User: The target is an M67 family peptidase from an Acidobacteriota bacterium: MARIWCPVFWALSTFGIGNIMSYSSVESVKITRGVIAEILQHARQCAPNECCGLLVGRGEIIERVYRLSNIAEDPRRRYFADPRELFQYQKRMRARREKLLGIYHSHPQSAAVPSPTDIEQAFYPEAVYVIVSLGPRPQVRAYRIVGGEAKEMVYEIVDDAPPRCAGPSTELAK

The starting minibinder is: QSLRDYLRDRDDLRGLMVEDDDGERMPLIAGQDYDERNSRSFREEDEDGDSFTARVYRRRRRR

A model of the two together, with the target as the first chain:
């Protein structure tokens, strides 16, 4: 039986009642097909540069991707998120009551295994770290990274939720 | 120094936190091993005119 434990609340200002708990306690990792497809697409579009982004959901299922620009000085070998984009996504996540469940980045030219630098940068032990590789057969692998060590997680691909019915089309306003 | 200039040519960047005007924070990386003396804050404004603070953390120096 998976461990369900949420040891630490950090930055509980507006989240004092709950939001931080959700991404600190994910034991069963479920990712929608749409998310898998989108992170692969993003990685392909950015190759040979690394891509990165946020993995979010309103519950415990990773169901949405927020793509981030990689502004690292050497983007073929490292990633660093754009602070302005991160702020915009923070606003959007709060408005949509979404929770940060994981972080992804790509290895366009190497295996889907965390580098020593990836491990140094991953200090959220309760976050899911997803790495996408693009070699002859693309792979999506998930890790929990705790205390300077990465441990691969098993994840389940689940069906997407039905599309939300769009309101009146903005095409009528055009 | 602007945030853009600070980020340029650095290979020791390890963490990022953004904070909005309501005091809500979103650390991308927040670790117990980061030394706050190796961080720097920048006041920024987005395309909508909303202000935020970005705090950038660097790797602790090797011994």
């Amino acid at each position: 039986m998976a461990r369900i434990w949420c040891p630490v609340f950090w930055a509980l200002s507006t989240f004092g009642i709950g939001n931080i708990m959700s991404y600190s306690s994910v034991e069963s990792v479920k990712i929608t097909r749409g998310v898998i497809a989108e992170i692969l697409q993003h990685a392909r579009q950015c190759a040979p540069n690394e891509c990165c982004g946020l993995l979010v959901g309103r519950g415990e299922i990773i169901e949405r991707v927020y793509r981030l620009s990689n502004i690292a000085e050497d983007p073929r070998r490292r990633y660093f998120a754009d602070p302005r984009e991160l702020f915009q996504y923070q606003k959007r996540m709060r408005a949509r009551r979404e929770k940060l469940l994981g972080i992804y980045h790509s290895h366009p030219q190497s295996a889907a295994v965390p580098s020593p630098t990836d491990i140094e940068q991953a200090f959220y032990p309760e976050a899911v770290y997803v790495i996408v590789s693009l070699g002859p057969r693309p792979q999506v692998r998930a890790y929990r990274i705790v205390g300077g060590e990465a441990k691969e997680m098993v994840y389940e691909i689940v069906d997407d939720a039905p599309p939300r019915c769009a309101g009146p089309s903005t095409e009528l306003a055009k | 120094q602007s945030l853009r200039d600070y980020l340029r040519d650095r290979d020791d960047l390890r963490g990022l936190m953004v904070e909005d005007d309501d005091g809500e924070r979103m650390p991308l990386i927040a670790g117990q091993d980061y030394d706050e003396r190796n961080s720097r804050s920048f006041r920024e404004e987005d395309e909508d005119g909303d202000s935020f603070t970005a705090r950038v953390y660097r790797r602790r120096r090797r011994r």

Where do they meet?

Advisor: Binder L3, L7, L13, L16, V18, M26 and F52 cover a hydrophobic patch around target F80, P83, L86 and F87. Binder acids pair with target K91 and R94, and another edge reaches the target's E120 to Y124 stretch. All structures and binding effects here are computed, not measured.

User: With that design as the parent, what does the swap D20F do?

Advisor: Predicted binding is sharply reduced. D20, in the first strand, rests against target F87 and forms a salt bridge with R94. Phenylalanine cannot pair with that charge, which may be why the candidate has no reliable placement.

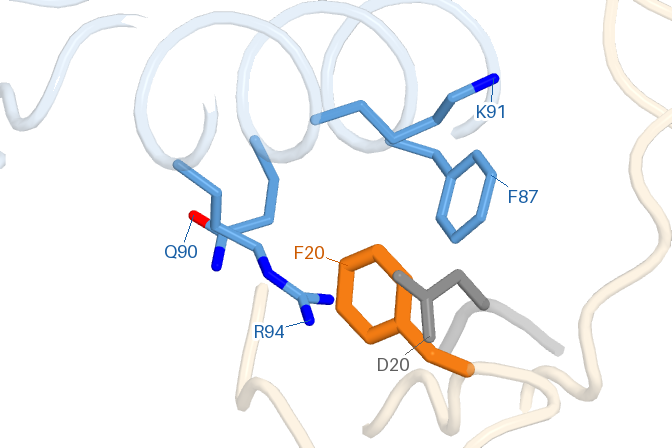
D20F near target F87, Q90, K91 and R94, with the old side chain gray, the new one orange and target residues blue. Only one of the repeated predictions is pictured each time, with dashes for its possible hydrogen bonds; some don't hold up in repeat predictions, and the text doesn't count them.

User: And D9A, in a loop?

Advisor: The calculation strongly disfavors it. D9 only grazes target E73, so its contacts do not explain why the docking becomes uncertain.

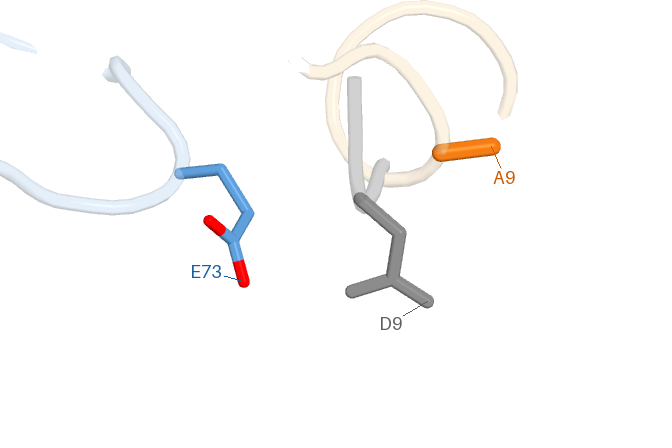
D9A, overlaid on the parent's pose, near target E73.

User: What about G15N, in the first strand?

Advisor: It underperforms badly in silico. Glycine just brushes target F80, and asparagine leaves no dependable pose. A side chain may be hard to accommodate here.

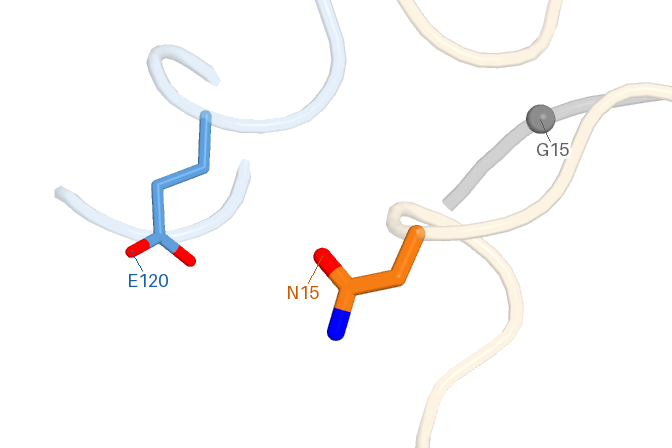
G15N, overlaid on the parent's pose, near target E120.

User: F52K, in the fourth strand?

Advisor: This candidate is expected to be a much weaker binder. F52 lies against target P83, R84 and F87. The lysine version finds no settled position, plausibly because a positive charge suits neither the hydrophobic patch nor the arginine.

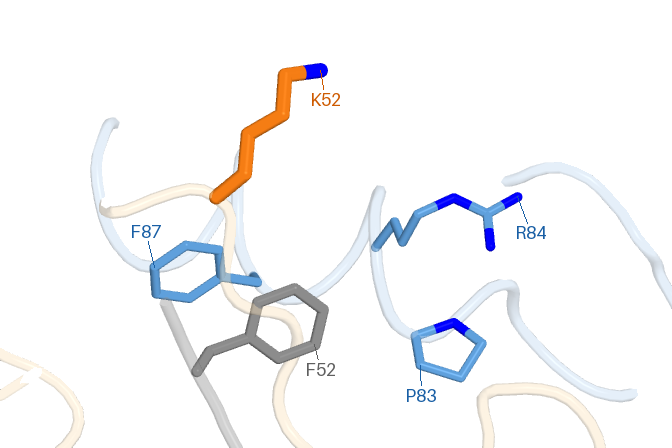
F52K, superimposed on the parent's pose, with target P83, R84 and F87.

User: D50L, in the same strand?

Advisor: The modelled interface deteriorates severely. D50 touches target F87 and pairs with K91. With leucine the placement is unreliable, suggesting that hydrophobic surface cannot replace the salt bridge.

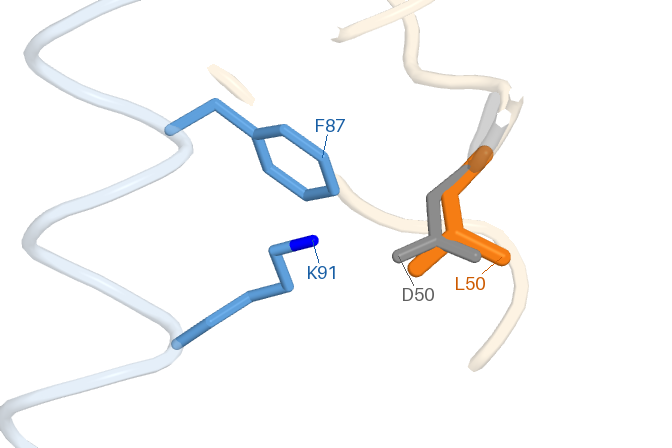
D50L, superimposed on the parent's pose, with target F87 and K91.

User: How does E24F fare, in the second strand?

Advisor: It is heavily disfavored by the calculation. E24 has a backbone hydrogen bond with target Q90 and a salt bridge with R94. No convincing complex emerges with phenylalanine, probably reflecting the lost charge.

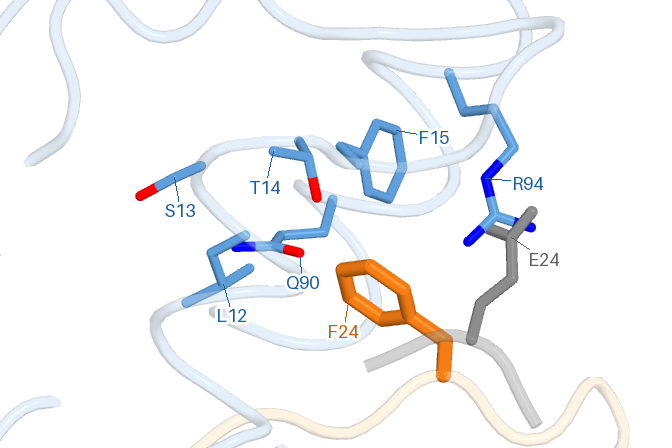
E24F with target F15, Q90 and R94.

User: And its neighbor, R25I?

Advisor: Predicted binding is reduced, so the starting design remains the parent. R25 hardly reaches target Q90, which offers little explanation for the candidate's uncertain pose.

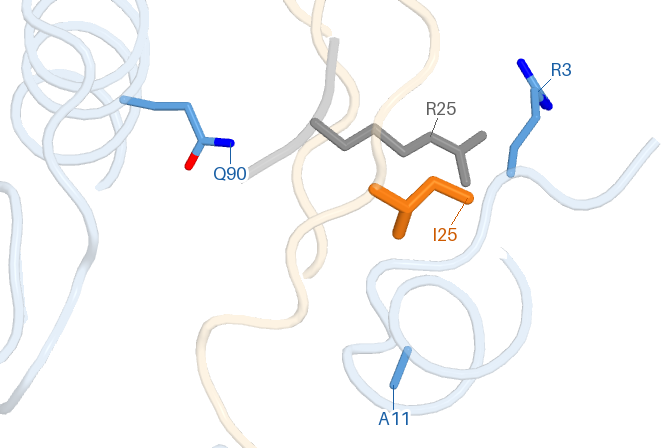
R25I with target R3, A11 and Q90.

User: P27Y, further along that strand?

Advisor: The modelled interface improves greatly, and this becomes the parent. Proline touches target Y124, whereas tyrosine lies against both F123 and Y124 and adds a backbone hydrogen bond with Y124. Binder A30 also gains a main-chain bond with target Q121. The aromatic ring and the backbone NH that proline lacks could both contribute.

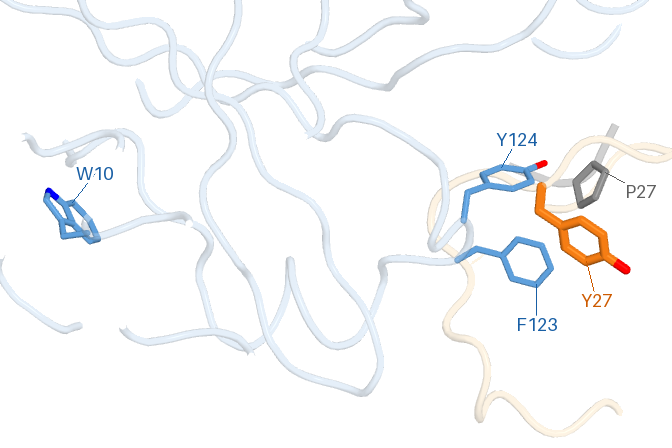
P27Y with target W10, F123 and Y124.

User: What happens with the loop swap Y34K?

Advisor: Predicted binding is essentially unchanged, and the parent stays. Y34 has no persistent contact in this parent, while lysine reaches target F123. Binder R14 gains a salt bridge with target E120 and loses its proximity to the like-charged R78, without evident net benefit.

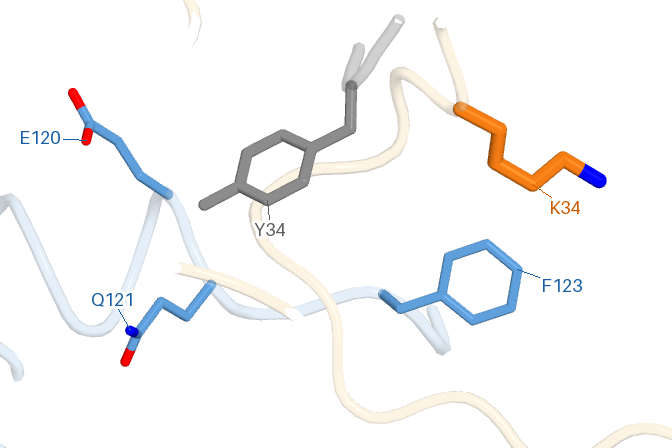
Y34K with target E120, Q121 and F123.

User: I29F, just after the second strand?

Advisor: It outperforms the parent in silico and replaces it. Isoleucine contacts target Y79, F80 and Q121; phenylalanine trades F80 for target C52, perhaps filling the space more fully. Binder G31 gains a main-chain hydrogen bond with target Q121, and binder R14 no longer sits close to target R78.

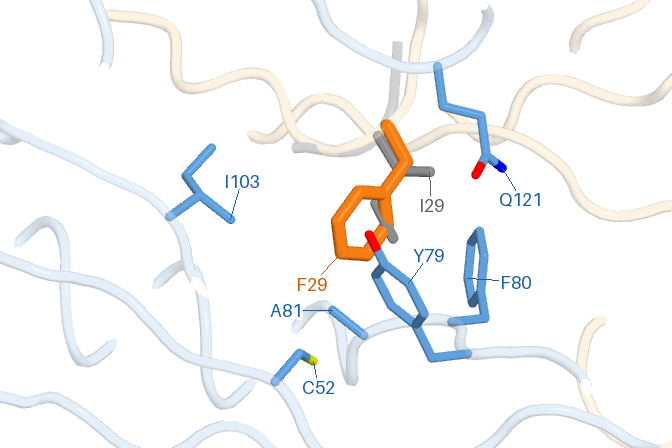
I29F with target C52, Y79, F80 and Q121.

User: What about L3F/G15M/L28V/F52W together?

Advisor: The calculation strongly disfavors the combination. In the parent, L3 meets target P83, G15 skims F80, L28 meets I103, and F52 covers R84 and F87. The candidate cannot be placed reliably. Crowding is plausible, since most of these swaps add bulk, but none can be singled out.

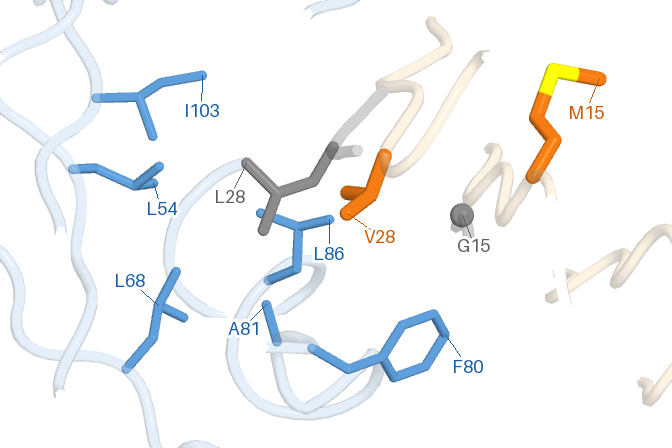
L28V and G15M with target L54, F80, L86 and I103.

User: R14H/Y27M/F29L/G31T?

Advisor: That is expected to be a weaker binder. M27 keeps the backbone bond with target Y124 but no longer packs against it, and L29 touches target F80 instead of C52. H14 shifts its packing from target E120 to Q121, while T31 touches E120 and loses the main-chain bond with Q121. Losing the aromatic rings may matter, though the swaps are not separated.

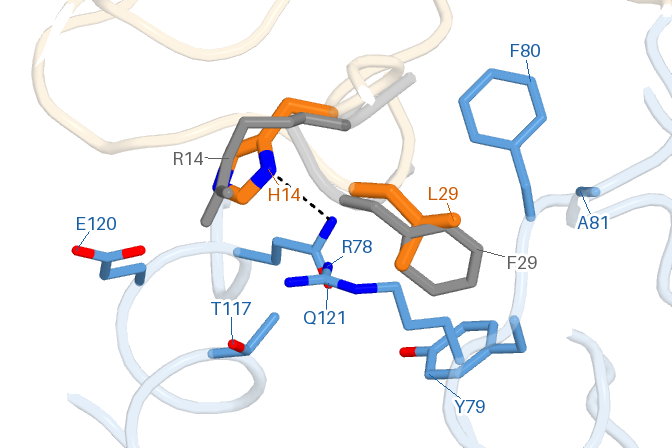
F29L and R14H with target Y79, F80, E120 and Q121.

User: L13A/M17E/G31M/Q32F?

Advisor: The modelled interface deteriorates markedly. A13 still touches target F80, and position 17 has no lasting contact either way. M31 and F32 merely graze target E120, giving up the main-chain bond with Q121 and the contact with F123. Binder F29 also loses target C52, so a displaced loop is a reasonable guess.

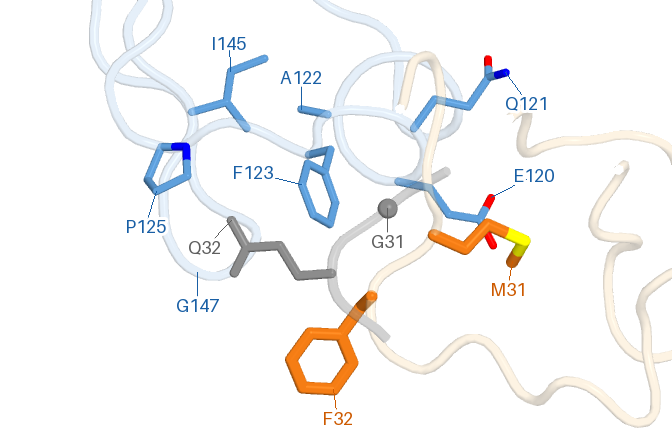
Q32F and G31M with target E120, Q121 and F123.

User: L28K/D46Y/D50S/R59A?

Advisor: Predicted binding is greatly reduced. The swaps remove the D46 and D50 salt bridges with target K91 and put a charge where L28 meets target I103. Either change might explain the unsettled pose, outweighing any relief from removing binder R59 near target R78.

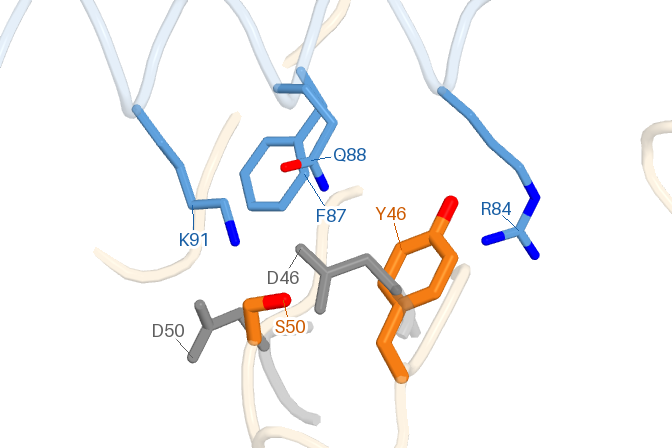
D46Y and D50S, overlaid on the parent's pose, with target R84, F87, Q88 and K91.

User: L13V/D22R/M26L/E44M?

Advisor: This candidate is favored by the calculation and becomes the parent. V13 keeps target F80, and L26 keeps L86 and Q90 but loses M93. In the third strand, M44 exchanges a salt bridge with target R84 for packing against P83 and R84. R22 gives up a salt bridge and sits beside the like-charged target R94. Elsewhere, binder L7 and R10 gain backbone hydrogen bonds with target R78, while binder R14 and G31 lose theirs with Q121. The gains may outweigh these costs, but no single swap can take the credit.

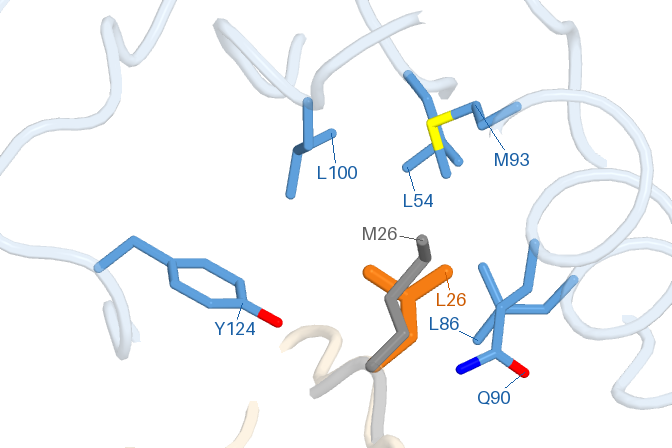
M26L with target L86, Q90 and M93.

User: And R8K, in the helix?

Advisor: Predicted binding is about the same, so the parent is kept. Both residues rest against target E73, as might be expected of similarly long, positive side chains.

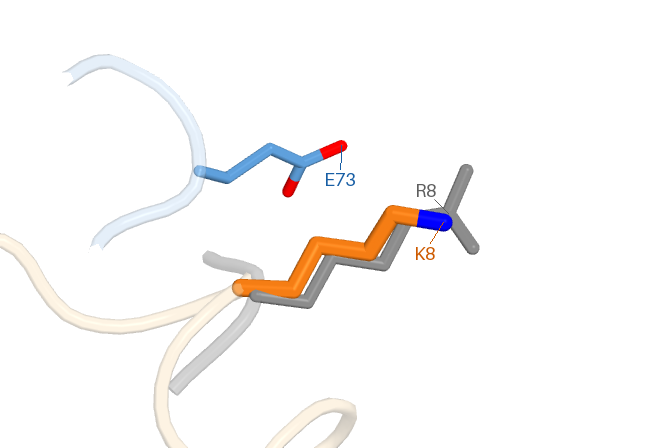
R8K with target E73.

User: Which design comes out best?

Advisor: The one carrying L13V/D22R/M26L/P27Y/I29F/E44M, which far outperforms the start in silico and has a confidently predicted interface: QSLRDYLRDRDDVRGLMVEDDRGERLYLFAGQDYDERNSRSFRMEDEDGDSFTARVYRRRRRR

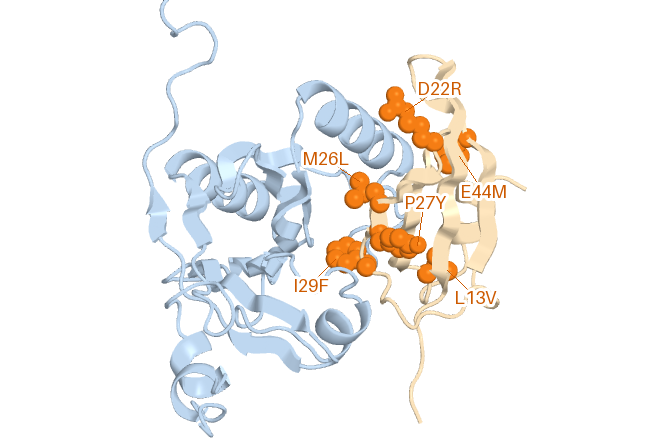
The final complex, with the target pale blue, the binder pale orange and side chains that differ from the start as orange spheres.

User: What does this target want from a binder?

Advisor: The predictions favor a hydrophobic center, with binder L3, L7, V13, L16, V18, L26, M44 and F52 covering target F80, P83, L86 and F87, and binder L28 against target I103. Alongside, they favor acids at binder 20 and 24 for target R94, and at 46, 48 and 50 for target K91, with single swaps supporting 20, 24 and 50. They also favor aromatics at binder 27, against target F123 and Y124, and at 29, against target C52 and Y79, together with backbone hydrogen bonds to target Q121 and Y124.

They argue against making positions 20, 24 or 50 hydrophobic, putting lysine at 52, enlarging G15 or replacing R25 with isoleucine. Bulk at 31 and 32 looks risky too, though that rests on combined swaps. Binder positions 8 and 34 accept lysine, and the acids at 22 and 44 appear dispensable, at least in the combination that removes them.